Biochemist: Our target is annotated as a transcriptional regulator containing an XRE-family HTH domain, from Eubacteriales.

Target sequence: MLGEQIKTLRLIRNLSQIELAKYLGVSKQSVSNWENNNIQPSVDLLVKIACYFGCSTDFLLELDNTRHVIEVTNLTAQQISHIQQLVKDFESLNQQLNTQDKVL

Starting antibody Fv, heavy chain then light chain: VH: QVQLVQSGAEVKKPGSSVKVSCKASGGTLNDYMVSWVRQAPGQGLEWMGGIHPIFGFPNYAQKFQGRVTITADESTSTAYMELSSLRSEDTAVYYCARQGDDHNSLAFWGQGTLVTVSS VL: DIVMTQSPDSLAVSLGERATINCKSSQSLLRSPININYLAWYQQKPGQPPKLLIYWASNRESGVPDRFSGSGSGTDFTLTISSLQAEDVAVYYCQQDYGKPYTFGQGTKVEIK

Residues are numbered straight along each chain. Everything here, structures and outcomes alike, is computed; nothing has been measured in an assay. The first mutation is Tyr38Phe in the light chain. Tyr38 sits in CDR-L1, where it hydrogen-bonds to the target's Glu19 and packs against it. What happens when only the hydroxyl goes?

Structural biologist: This mutant is predicted to bind far worse, so the parent sequence stays as it is. The model no longer places the antibody with confidence, so there are no new contacts to trust. A likely reason is that phenylalanine cannot hydrogen-bond through its side chain, leaving the charged Glu19 without that polar partner.

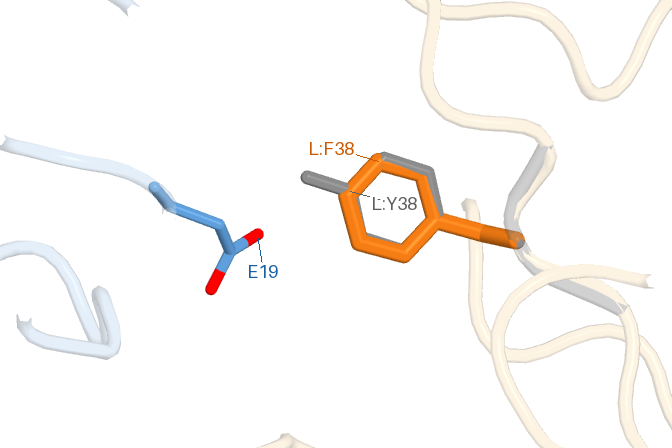
Light Tyr38Phe laid onto the earlier design's pose, near target Glu19; the old side chain is gray, the new one orange and the target's residues blue. In every panel, a dashed line is a polar contact in that particular model; the discussion ignores those that don't recur across predictions.

Biochemist: Next is heavy-chain Phe55Gln, in CDR-H2. In the parent sequence, Phe55 rests on the target's Leu11 and Ile12. Can a polar side chain of moderate size stand in for the aromatic ring?

Structural biologist: Predicted affinity falls sharply, and the parent sequence is kept. Again the pose is too uncertain to read contacts from. Glutamine's polar amide is probably a poor match for two greasy residues like Leu11 and Ile12.

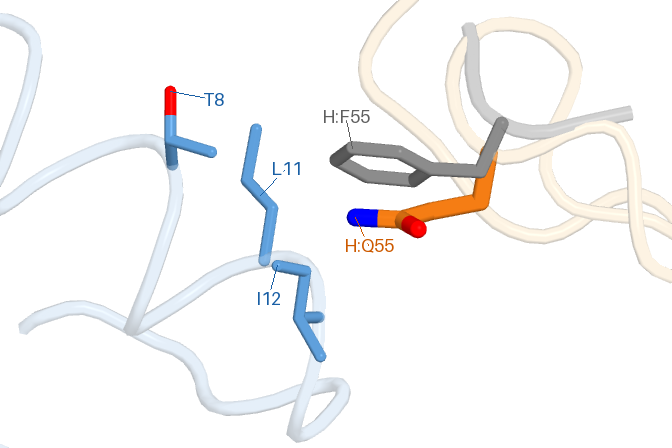
Heavy Phe55Gln laid onto the earlier design's pose, with target Thr8, Leu11 and Ile12.

Biochemist: The third mutant carries light-chain Ile36Gln, in CDR-L1. Ile36 packs on the target's Lys22. Since lysine is charged, would glutamine suit it?

Structural biologist: It is predicted to bind far worse, and the parent sequence is unchanged. No reliable interface remains to inspect. Lysine has a long hydrocarbon stem below its charge, and isoleucine plausibly covers that stem better than a polar amide does.

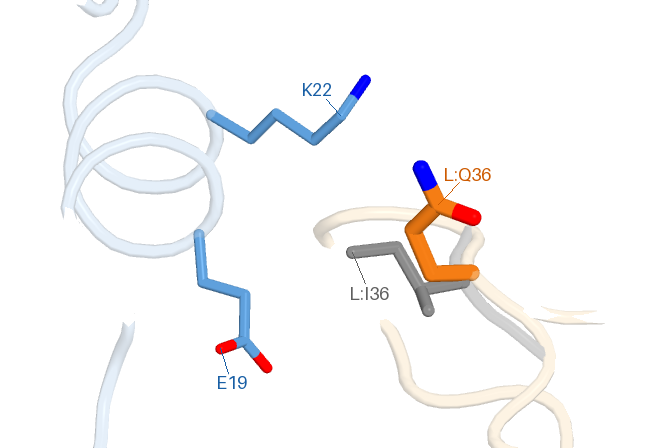
Light Ile36Gln laid onto the earlier design's pose, with target Glu19 and Lys22.

Biochemist: Now heavy-chain Met33Ser, in CDR-H1. Met33 makes only marginal contact with the target's Asn14. Does it matter if this side chain becomes small and polar?

Structural biologist: The mutant is predicted to bind worse, though the drop is less severe than the previous ones, and we stay with the parent sequence. The new pose is not dependable, and so slight an original contact doesn't explain the loss.

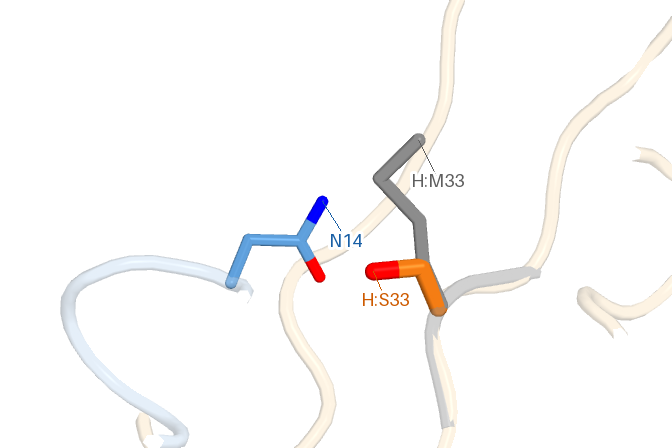
Heavy Met33Ser laid onto the earlier design's pose, with target Asn14.

Biochemist: The next mutant has two heavy-chain mutations, Phe55Leu in CDR-H2 and Asn104His in CDR-H3. Phe55 packs on the target's Leu11 and Ile12; Asn104 hydrogen-bonds to the backbone of the target's Asn14.

Structural biologist: Predicted affinity rises, and this double mutant becomes the parent sequence. Leu55 still covers Leu11 and Ile12. His104 keeps the hydrogen bond to Asn14's backbone, adds packing on Asn14 and Leu15, and gains a hydrogen bond to Glu19. The larger histidine may simply reach more of the target, but the two mutations arrive together, so neither can claim the gain.

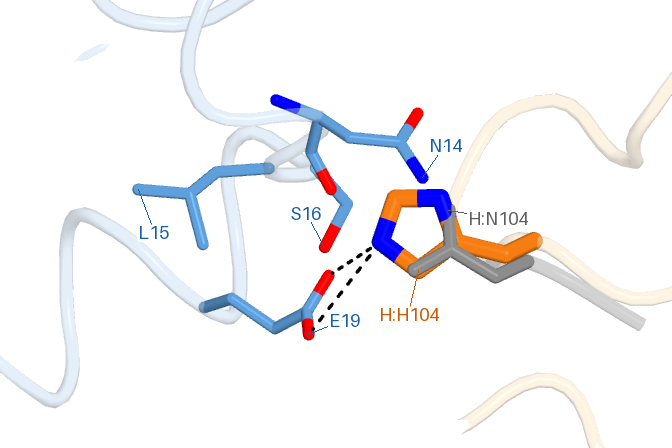
Heavy Asn104His, with target Asn14, Leu15, Ser16 and Glu19.

Biochemist: On that new parent sequence, we change light-chain Trp56 to valine, in CDR-L2. Trp56 packs on the target's Ile18 and Glu19.

Structural biologist: Trp56Val is predicted to bind worse, so tryptophan stays. Val56 has no lasting contact with the target. Elsewhere the interface shifts: heavy Asp102 now packs on Gln17 and Lys28, while heavy Leu55 loses Leu11 and light Tyr102 loses its hydrogen bond to Asn14. Valine is probably too small to replace the broad tryptophan surface.

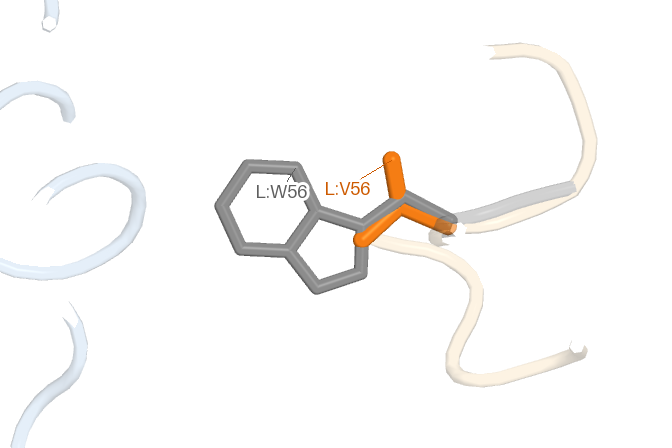
Light Trp56Val, with the old binder laid onto the new pose; no target residue is close enough to be drawn.

Biochemist: Light-chain Lys100Tyr comes next, in CDR-L3. Lys100 has no steady contact with the target. What does an aromatic residue with a hydroxyl do there?

Structural biologist: This mutant is predicted to bind better, and it becomes the parent sequence. Tyr100 forms a hydrogen bond with the target's Asn14, where lysine had no stable partner. That added polar contact is the likely source of the gain.

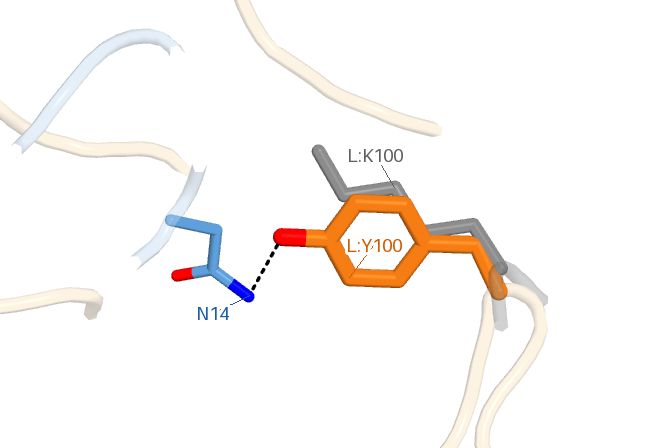
Light Lys100Tyr, with target Asn14.

Biochemist: The following mutant combines three mutations: heavy Leu55Phe and Pro58Ala, both in CDR-H2, and light Tyr38Phe in CDR-L1. Leu55 packs on the target's Leu11 and Ile12, Pro58 touches nothing steadily, and Tyr38 both hydrogen-bonds to and packs on Glu19.

Structural biologist: Predicted affinity falls steeply, and the parent sequence holds. The model gives no trustworthy pose. Losing the tyrosine hydroxyl opposite Glu19 may contribute, but this mutant can't divide the blame among its three mutations.

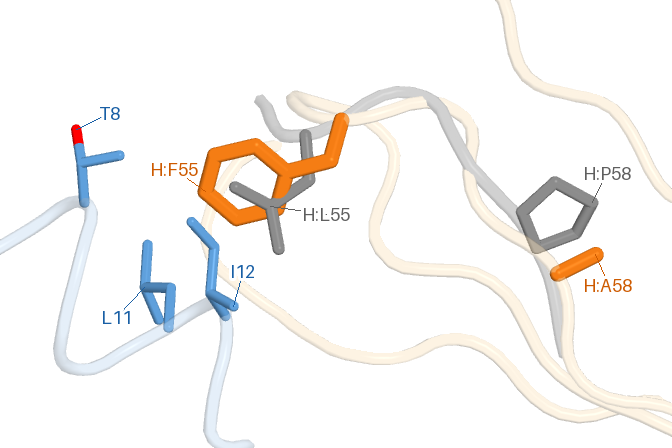
Heavy Leu55Phe and Pro58Ala, with target Thr8, Leu11 and Ile12.

Biochemist: Two CDR-H1 mutations follow in the heavy chain: Asp31Asn and Met33Ile. Asp31 forms a salt bridge with the target's Lys7, and Met33 still only grazes Asn14.

Structural biologist: The pair is predicted to bind worse and isn't carried forward. Asn31 retains a hydrogen bond to Lys7, and Ile33 grazes Asn14 much as methionine did. Nearby, heavy His52 loses its hydrogen bond to Asn14, heavy His104 its packing on Leu15, and light Ile34 its packing on Glu19. Swapping a charged partner for a neutral one opposite lysine is a plausible cause, though Met33Ile could share it.

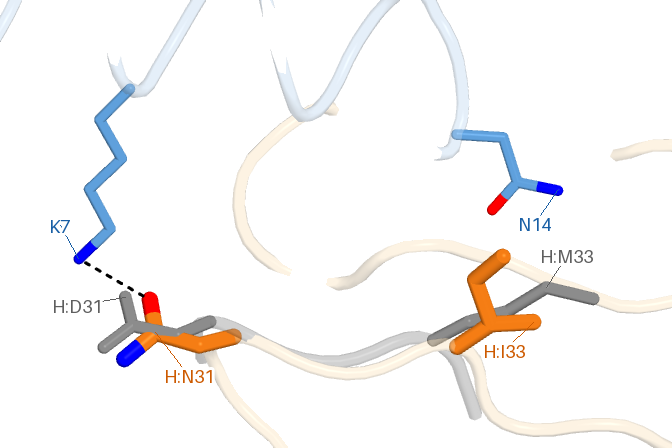
Heavy Asp31Asn and Met33Ile, with target Lys7 and Asn14.

Biochemist: Let's put light-chain Tyr38Phe alone on the current parent sequence. Tyr38 has the same two contacts as at the start, a hydrogen bond to Glu19 and packing against it.

Structural biologist: It is predicted to bind worse, and tyrosine remains. This time the pose survives: Phe38 still packs on Glu19, but the hydrogen bond is gone. This supports the inference that the hydroxyl matters here, and that ring packing alone is not enough.

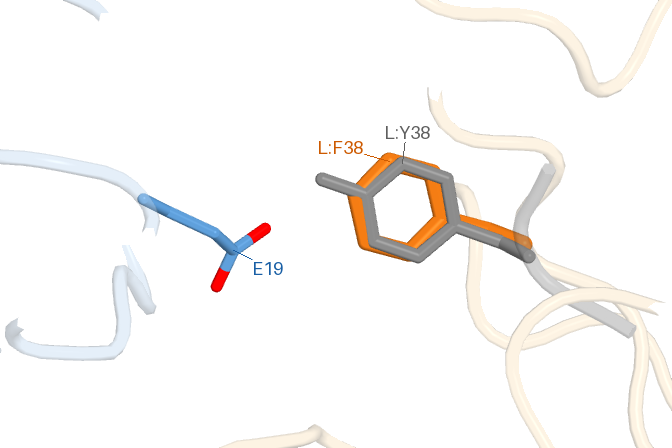
Light Tyr38Phe, with target Glu19.

Biochemist: Light-chain Ile34Arg is next, in CDR-L1. Ile34 packs on the target's Glu19, Lys22 and Tyr23, so arginine would have both an acid and a base nearby.

Structural biologist: Predicted affinity drops a long way, and the parent sequence is retained. There is no dependable pose to show where Arg34 goes. Placing a positive charge near Lys22 and giving up a greasy side chain probably outweigh any attraction to Glu19.

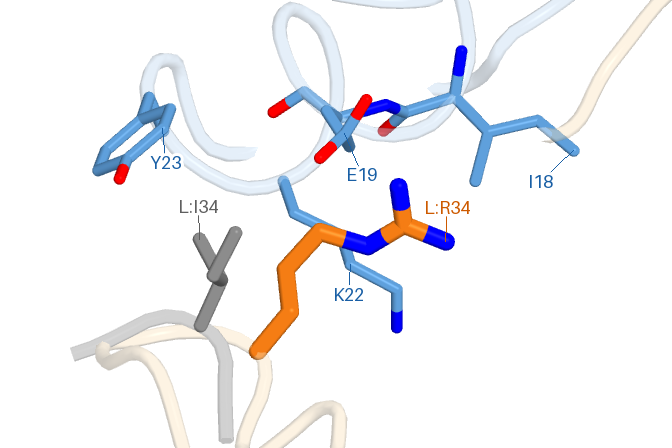
Light Ile34Arg laid onto the earlier design's pose, with target Ile18, Glu19, Lys22 and Tyr23.

Biochemist: Now heavy Leu55Phe with light Tyr38Phe, this time leaving Pro58 alone. Leu55 covers the target's Leu11 and Ile12; Tyr38 pairs with Glu19.

Structural biologist: The double mutant is predicted to bind far worse, so the parent sequence stands. The pose is unreliable again. Light Tyr38Phe alone costs less on this same parent sequence, which suggests that Phe55 adds a penalty of its own, at least beside Phe38. Both Leu55 and Phe55 are greasy, so the contacts don't say why.

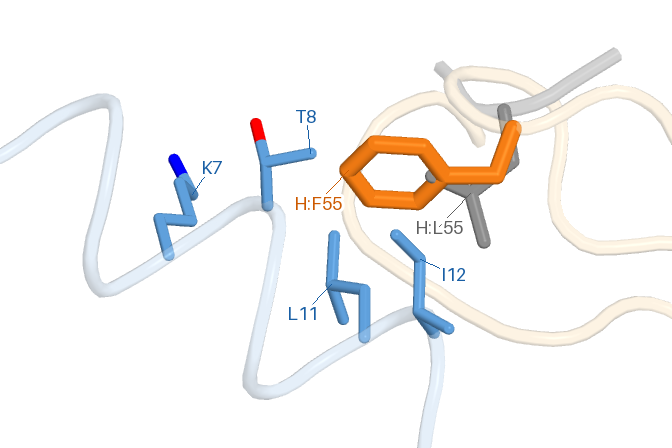
Heavy Leu55Phe laid onto the earlier design's pose, with target Lys7, Thr8, Leu11 and Ile12.

Biochemist: Light-chain Pro33Glu, also in CDR-L1, replaces a rigid, neutral residue with an acid. Pro33 packs on the target's Tyr23.

Structural biologist: Predicted affinity is essentially unchanged, and the parent sequence keeps proline. Glu33 still packs on Tyr23, which fits the flat result.

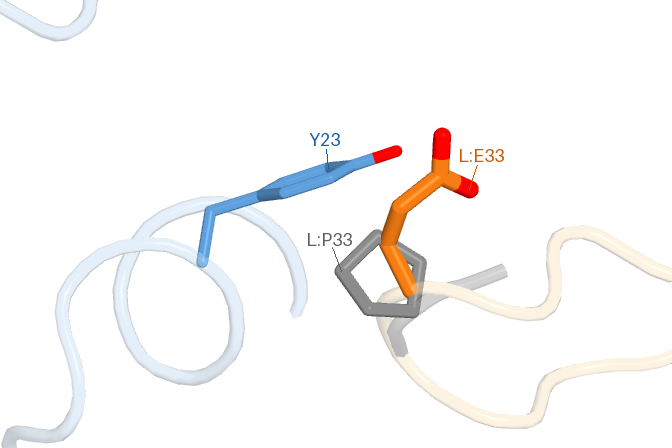
Light Pro33Glu, with target Tyr23.

Biochemist: The next mutant pairs heavy His104Asn with light Tyr38Phe. His104 hydrogen-bonds to Asn14's backbone and to Glu19, and packs on Asn14, Leu15 and Glu19. Tyr38 also hydrogen-bonds to and packs on Glu19.

Structural biologist: It is predicted to bind far worse and is set aside. No confident contacts remain. Both mutations remove polar or packing options around Glu19. Since Tyr38Phe alone does less damage, returning to asparagine at 104 probably hurts too, at least in this combination.

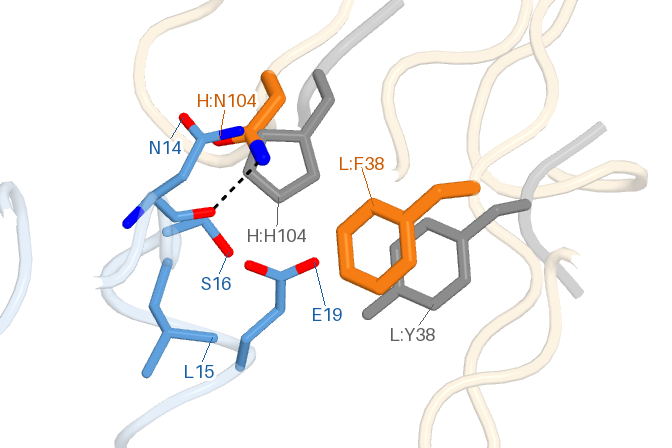
Heavy His104Asn and light Tyr38Phe, with target Asn14, Leu15, Ser16 and Glu19.

Biochemist: Another triple mutant: heavy His52Tyr in CDR-H2, heavy His103Tyr in CDR-H3, and light Tyr38Arg in CDR-L1. His52 hydrogen-bonds to the target's Asn14, His103 barely meets Ser16, and Tyr38 holds Glu19.

Structural biologist: Predicted affinity rises, and this mutant becomes the parent sequence. Tyr52 keeps the Asn14 hydrogen bond and packs on Leu11. Arg38 forms a salt bridge with Glu19 and hydrogen-bonds to Asn14's backbone, while Tyr103 has no steady contact. Heavy His104 gives up Glu19 but gains a hydrogen bond to Asn14's side chain and packing on Ser16. Arginine's positive charge suits Glu19, yet the three mutations can't be credited separately.

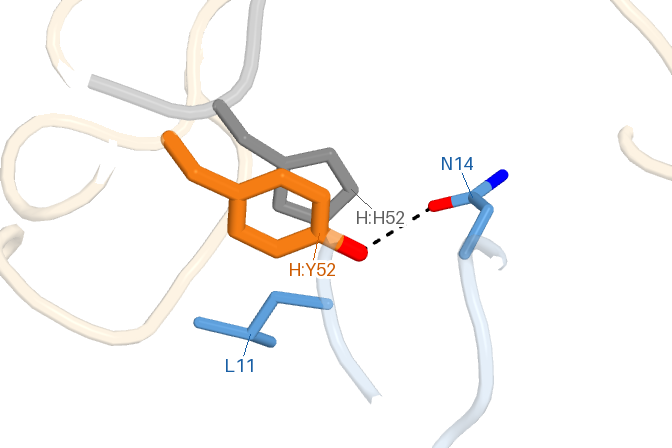
Heavy His52Tyr, with target Leu11 and Asn14.

Biochemist: Where does that leave the design, and what does this target want from a binder?

Structural biologist: That last mutant is the overall best. It is predicted to bind far better than the starting antibody, with moderate confidence in its interface.

Final heavy chain then light chain: VH: QVQLVQSGAEVKKPGSSVKVSCKASGGTLNDYMVSWVRQAPGQGLEWMGGIYPILGFPNYAQKFQGRVTITADESTSTAYMELSSLRSEDTAVYYCARQGDDYHSLAFWGQGTLVTVSS VL: DIVMTQSPDSLAVSLGERATINCKSSQSLLRSPININRLAWYQQKPGQPPKLLIYWASNRESGVPDRFSGSGSGTDFTLTISSLQAEDVAVYYCQQDYGYPYTFGQGTKVEIK

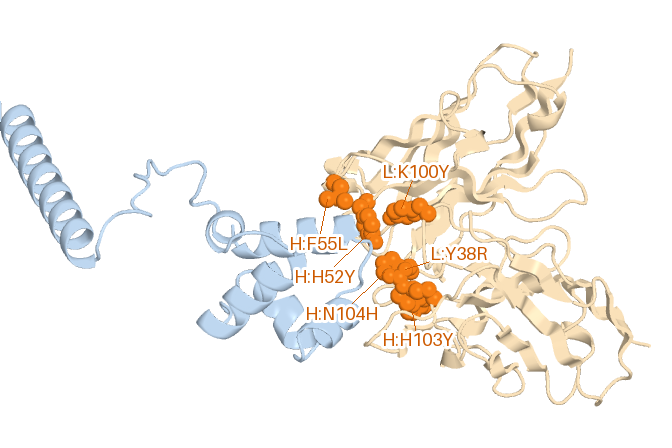
The whole final complex, target pale blue and binder pale orange, with side chains that differ from the start as orange spheres.

Structural biologist: The predictions favor matching three kinds of surface. Over the target's Leu11 and Ile12, heavy position 55 wants a greasy side chain: glutamine fares badly, and leucine looks preferable to phenylalanine, though those two were never compared alone. Heavy Tyr52 adds packing on Leu11.

Around Glu19, light position 38 needs a polar or positive partner. Tyrosine serves, phenylalanine fails repeatedly, and arginine appears in the best design, though alongside other mutations. Light Trp56 gives breadth beside Ile18, and valine is a poor substitute. Light Ile34 and Ile36 should stay greasy against Lys22 and its neighbors, whereas light position 33 tolerates proline or glutamate.

Around Asn14, hydrogen-bonding side chains are favored: light Tyr100 has the clearest support, having been tested alone, and heavy His104 looks useful but was always changed in company. At the edge, heavy Asp31 offers a negative charge to Lys7; keeping it is the cautious choice, as is keeping heavy Met33, whose role remains unexplained.

What to avoid, then, is polar side chains over the greasy patches, added positive charge near Lys22, and loss of the polar partner facing Glu19.